User: The target is the C-terminal domain of sporulation initiation factor Spo0A: MNETEKILCSIGITPNFKGYGYILEAVDILHEHPHKSMEGLYKEIQCKYKVKTWQSVRNAIRYCVARLQVKSNKEAFEKIFEIKLQEDTNIKNSVFLQLIAKNRHY
The starting minibinder is: SEERERLKEIVKKIAKEILELAKKKGEPLTEEEVLKILKKYGVEKVEDITIEETGDVAVFFAFGNYKFQIFAFLEENEVNARVVGRVDE

The two are predicted to dock like this:
Amino acid sequence: MNETEKILCSIGITPNFKGYGYILEAVDILHEHPHKSMEGLYKEIQCKYKVKTWQSVRNAIRYCVARLQVKSNKEAFEKIFEIKLQEDTNIKNSVFLQLIAKNRHY
Amino acid sequence: SEERERLKEIVKKIAKEILELAKKKGEPLTEEEVLKILKKYGVEKVEDITIEETGDVAVFFAFGNYKFQIFAFLEENEVNARVVGRVDE
């Protein structure tokens, strides 16, 4: 299990969710193309995974990020990234993906 | 606003109803089942429904002048209802 997969599982994002594979692909793309637009990112994943719309890719990732609303997941995320989230923080997909991509060690 | 908060309370009821139906059914809901609940409360514009193999549900929709997101986390027995913006802006 690679470093990104270990991080995702520790924050409650596991392989059984549709967005898991999309996040892994997104992080790989952002590693090589850190300035890729979010729409371009979703469309690339859409094509690879044969998803009907790029919005469905965005939404599946959105759901995975929303799992940070669960307290234990939030606490794990805060520990890993050494940040403190306000109680009602809604982390954007772009911020989430960039944090993981930048935290990835090669 | 007063409308935003009133609608959010309705959306919380929708979220709880989705979670309870999923728990009662014992298998993932269909999109039609989720749409039926949304329509019952007057939601007409649904952007997307994601149903996970775990049975978890995410709904993205417009209600009144606002965009909402609902998440039902089955294992955690939790829901989240969130206003994410205004319609057409």
Where do they meet?

Advisor: The binder's four-stranded sheet lies across a helical stretch of the target that includes R58, N59, R62, Y63, A66 and R67. Target loops add F17, K18, V70, D88 and N90. All structures and outcomes here are computed, and no binding is measured. Each trial mutates the template, the best binder so far.

User: Is T50->I with N80->M and R82->Y worth synthesizing for tighter binding?

Advisor: Likely yes: predicted binding improves greatly, making this the template. On strand 1, T50 only grazes target K18, whereas isoleucine rests against target N59 and A60. On strand 4, methionine keeps the contact with target Q69, and tyrosine stays against target N90 while giving up a salt bridge to target D88. Added nonpolar contact may help, but no single mutation can take the credit.

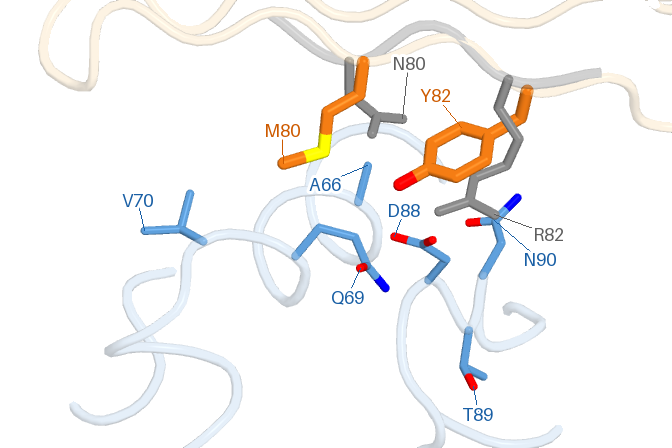
R82->Y and N80->M near target Q69, D88 and N90, with old side chains gray, new ones orange and target residues blue. Throughout, dashed lines are the polar contacts of just the one model drawn; only those that persist from model to model count as bonds in the text.

User: Is the binder's Q69->N bad news?

Advisor: No, it is good news for predicted binding, and it joins the template. Glutamine on strand 3 leans on target R62, which the shorter asparagine hardly reaches. The contacts don't explain the gain.

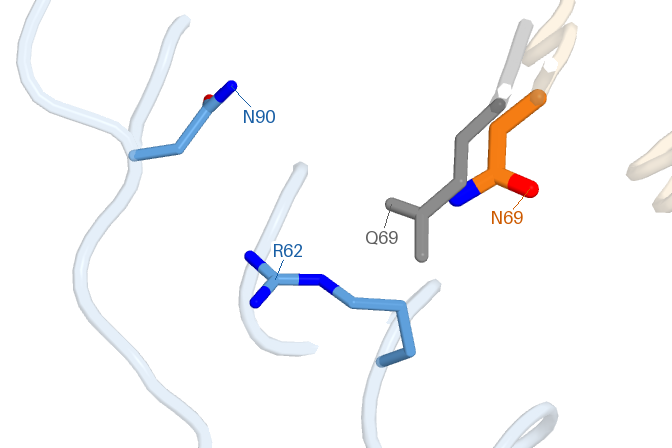
Binder Q69->N near target R62 and N90.

User: Does E47->V strengthen binding?

Advisor: No, predicted binding gets much weaker, with no reliable placement of the binder. This strand 1 glutamate forms a salt bridge with target R58 and a hydrogen bond to target N59. Valine can make neither, which probably explains the loss.

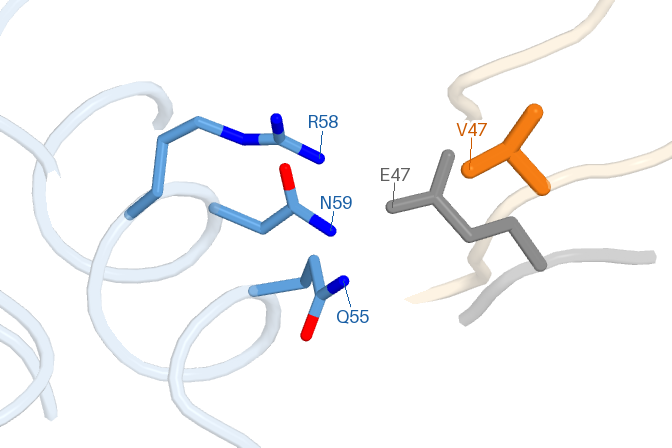
E47->V near target Q55, R58 and N59.

User: Would you keep E52->D or drop it?

Advisor: Drop it; modelled binding suffers badly and the docking becomes uncertain. E52, on strand 1, lies against target F17, K18 and Y63 and hydrogen-bonds to the K18 backbone. Aspartate keeps the charge but is one carbon shorter, so reach seems to matter.

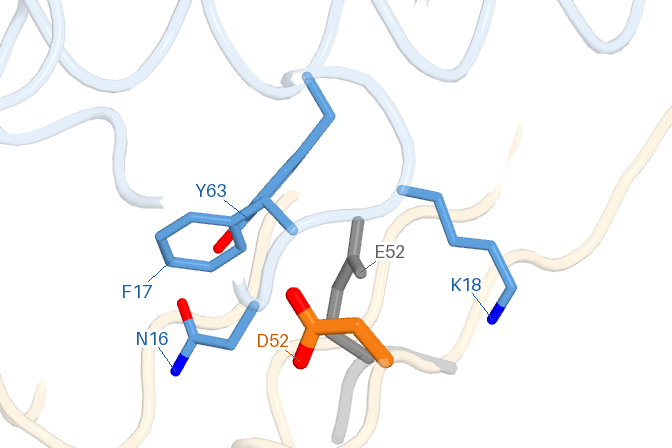
E52->D overlaid on the template's pose, near target F17, K18 and Y63.

User: Does D48->I with A58->V and E78->R bind more tightly or more loosely than the template?

Advisor: Far more loosely, by prediction, with no settled arrangement. Isoleucine cannot make D48's hydrogen bonds to target S56 and N59. Valine adds bulk where the binder's A58, on strand 2, meets target Y63. Arginine reverses a charge that only skims target V70. Any of these could be responsible.

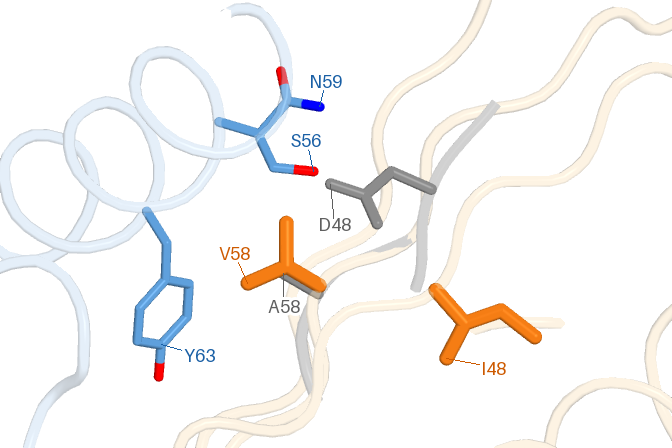
D48->I and A58->V overlaid on the template's pose, near target S56, N59 and Y63.

User: Is E9->K with E52->M and T54->S worth making?

Advisor: No, it probably binds much worse, and no dependable complex emerges. E9, on helix 1, has no lasting target contact. Methionine has length but lacks E52's carboxylate for bonding to the target K18 backbone. Serine removes a methyl group from T54, a loop residue touching target F17. Their effects can't be separated here.

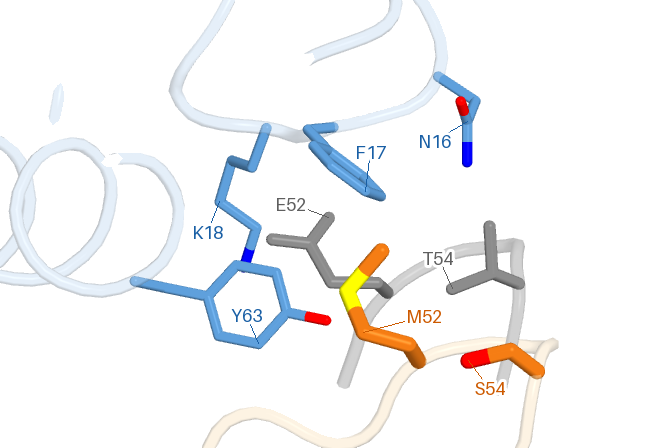
E52->M and T54->S near target F17, K18 and Y63.

User: Is D56->N with F60->V and F71->I bad news?

Advisor: Yes, very bad news for predicted binding, and the binder's position is unresolved. Asparagine removes the charge behind D56's salt bridge to target R67, beside its hydrogen bond to target Y63. F60 covers target N59 and R62, and F71 covers target Y63 and A66. Smaller, branched replacements may leave gaps in the middle of the sheet's face.

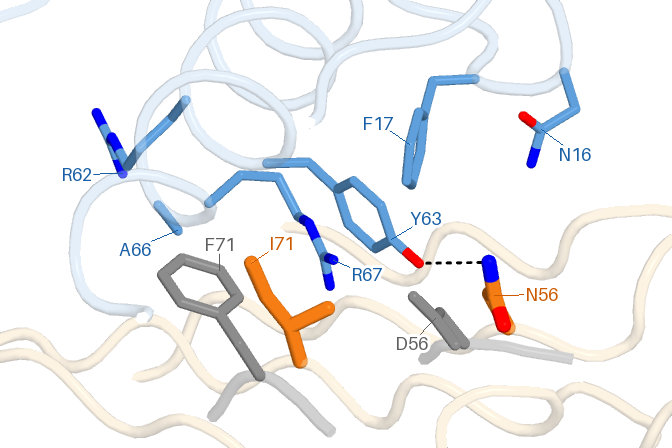
D56->N and F71->I near target R62, Y63, A66 and R67.

User: Does T54->S alone strengthen binding?

Advisor: No, computed binding gets much weaker, so threonine stays. It touches target F17, while serine makes no lasting contact. The backbone hydrogen bond from binder I51 to target K18 also disappears, suggesting that this edge of the sheet loosens.

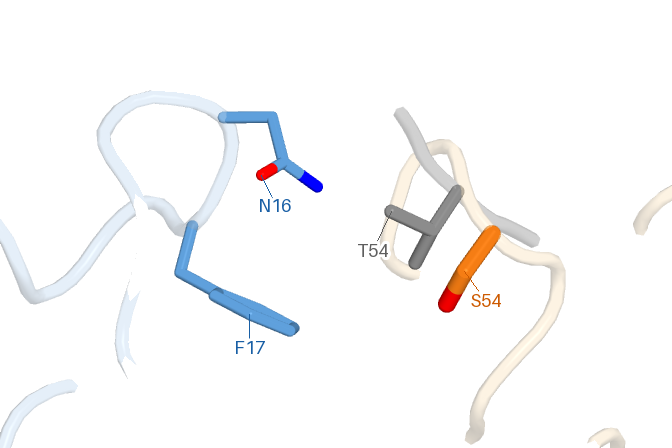
T54->S near target N16 and F17.

User: Would you keep I50->Y with D56->N and F71->Y?

Advisor: Drop it; predicted binding suffers heavily, with no trustworthy fit. Tyrosine may be too large for I50's place against target N59 and A60. Asparagine again forfeits the charge pairing with target R67, and F71->Y brings a hydroxyl toward target Y63 and A66. None is tested alone.

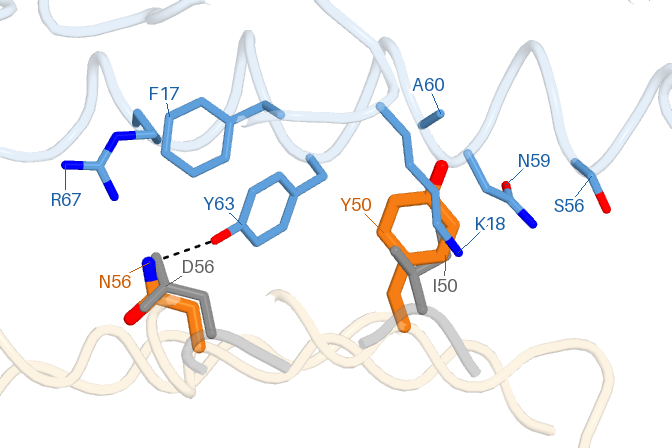
I50->Y and D56->N near target N59, A60, Y63 and R67.

User: Is E52->R with T54->N and F71->W tighter or looser?

Advisor: Much looser in the prediction, and the docking is unreliable. Arginine puts a positive charge where E52 meets target K18, itself positive. Asparagine changes the shape facing target F17, and tryptophan may crowd target Y63 and A66.

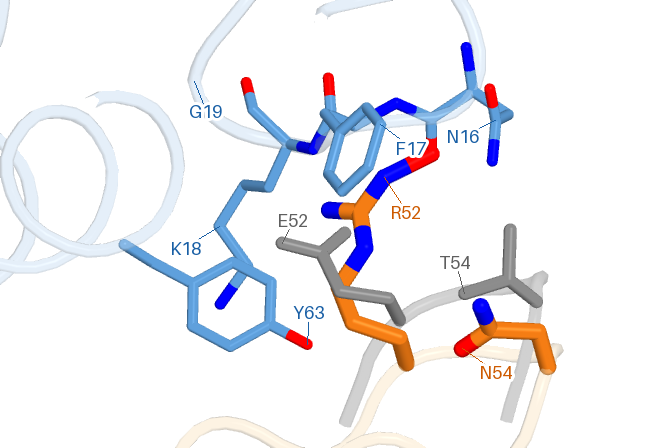
E52->R and T54->N near target F17, K18 and Y63.

User: Is D48->F with I51->V and T54->S worth synthesizing?

Advisor: No, it is expected to bind far worse, with no clear binding position. Phenylalanine cannot replace D48's hydrogen bonds to target S56 and N59. I51 holds target K18 through its backbone, which valine could in principle still do. T54->S already hurts this template by itself, so the other mutations are hard to judge.

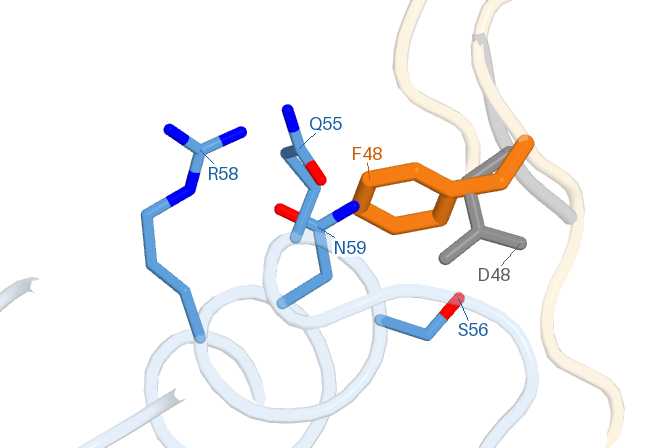
D48->F overlaid on the template's pose, near target S56, R58 and N59.

User: Is I50->D with A58->F and E76->D bad news?

Advisor: Yes, modelled binding falls sharply and the placement is doubtful. Aspartate puts a charge into I50's contact with target N59 and A60. Phenylalanine may not fit where alanine meets target Y63. Shortening E76, in a loop, could strain its salt bridge to target R67 and its contact with target V70.

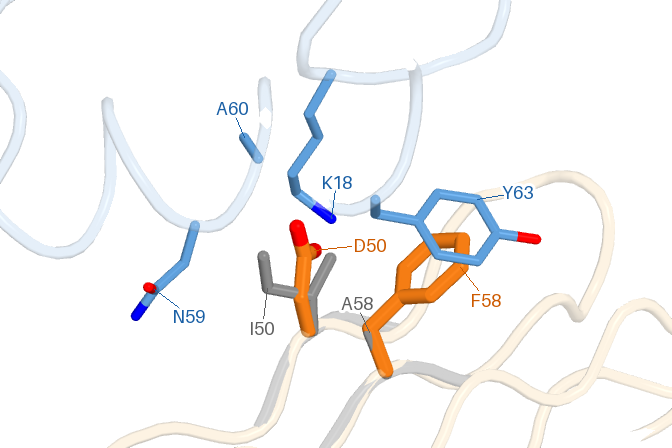
I50->D and A58->F overlaid on the template's pose, near target N59, A60 and Y63.

User: Does E52->K with F71->H and F73->Y strengthen binding?

Advisor: No, predicted binding is far weaker, without a credible complex. Lysine reverses the charge beside target K18. Both phenylalanines, on strand 3, lie over target Y63 and A66, with F73 extending to target R67. More polar rings may suit that patch poorly, though the cause isn't isolated.

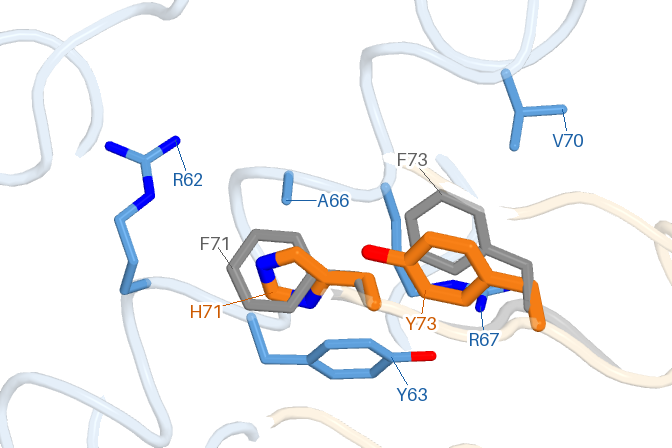
F73->Y and F71->H overlaid on the template's pose, near target Y63, A66 and R67.

User: Keep or drop E9->K with L21->E and V59->A?

Advisor: Keep it; predicted binding improves, and this becomes the template. Binder positions 9 and 21 are on helix 1, and 59 is on strand 2. None has a lasting target contact before or after, and T54 even loses its hold on target F17. The contacts leave the gain unexplained.

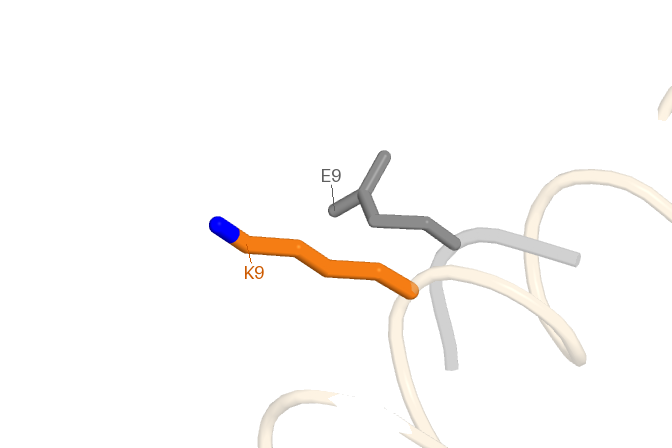
E9->K, with no target residue close enough to draw.

User: Does E76->W bind more tightly or more loosely?

Advisor: More loosely, by prediction, so glutamate stays. Tryptophan still lies against target R67 and V70 but cannot form the salt bridge. Binder E75 pairs with R67 instead, while binder F73 loses contact with V70. The substitute pairing apparently doesn't compensate.

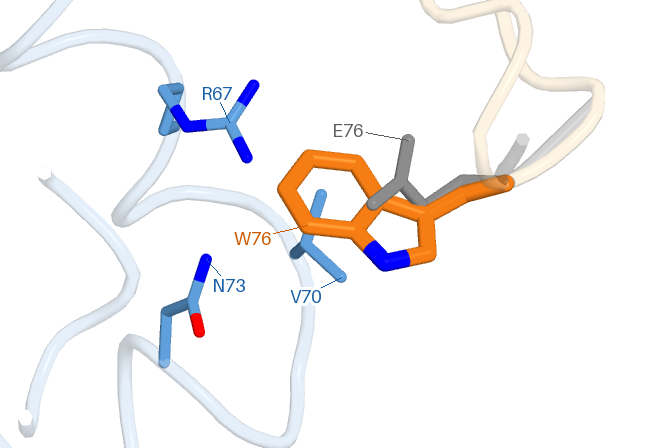
E76->W near target R67, V70 and N73.

User: Is T54->S worth making on the current template?

Advisor: Likely yes: predicted binding improves, and serine is carried forward. Threonine now only brushes target N16, F17 and Y63, and serine brushes just Y63. Binder Y82 gains contact with target T89, while binder D48 loses its hydrogen bond to target S56 and binder E52 leaves target F17. Unlike in the earlier template, threonine has little contact to lose. That may be why serine is tolerated, though it doesn't explain the gain.

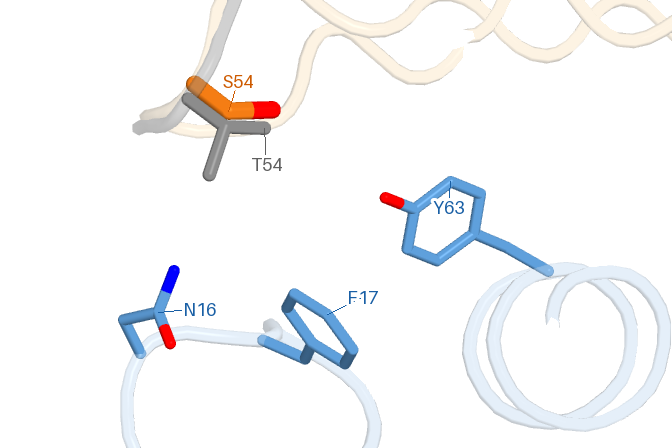
T54->S near target N16, F17 and Y63.

User: Which design is best overall?

Advisor: That last variant, with a confidently modelled interface and far better predicted binding than the start. It carries E9->K, L21->E, T50->I, T54->S, V59->A, Q69->N, N80->M and R82->Y.
Its sequence is: SEERERLKKIVKKIAKEILEEAKKKGEPLTEEEVLKILKKYGVEKVEDIIIEESGDVAAFFAFGNYKFNIFAFLEENEVMAYVVGRVDE

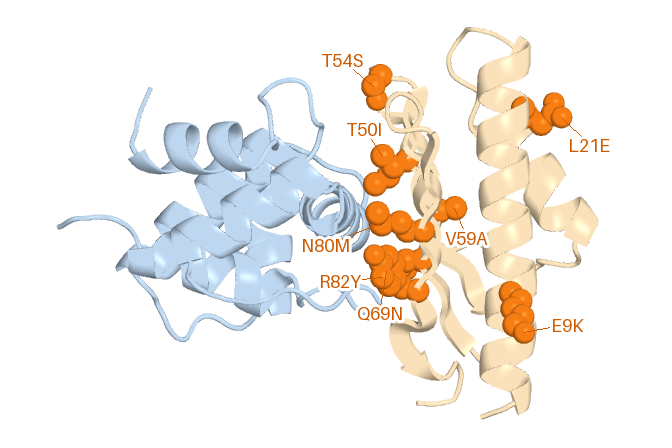
The final complex, with the target pale blue, the binder pale orange and side chains that differ from the start as orange spheres.

User: What does this target want from a binder?

Advisor: The predictions favor a nonpolar center ringed by acidic side chains. Single mutations give the clearest support for binder glutamates: E47 facing target R58 and N59, E52 reaching the target K18 backbone, and E76 pairing with target R67. Avoid hydrophobic replacements at 47 and 76, and shortening at 52.

The other interface preferences rest on grouped mutations and are less certain. In the center, the predictions favor binder F60, F71 and F73 over the target helix around Y63 and A66, a small residue at 58, and isoleucine at 50. Around it, they favor binder D48 toward target N59, D56 toward target Y63 and R67, the I51 backbone bonded to target K18, and M80 and Y82 toward target Q69 and N90. Variants that resize the central side chains or make them more polar fare poorly.

Binder position 54 depends on context: threonine is favored while it holds target F17, and serine in the template where that contact has faded.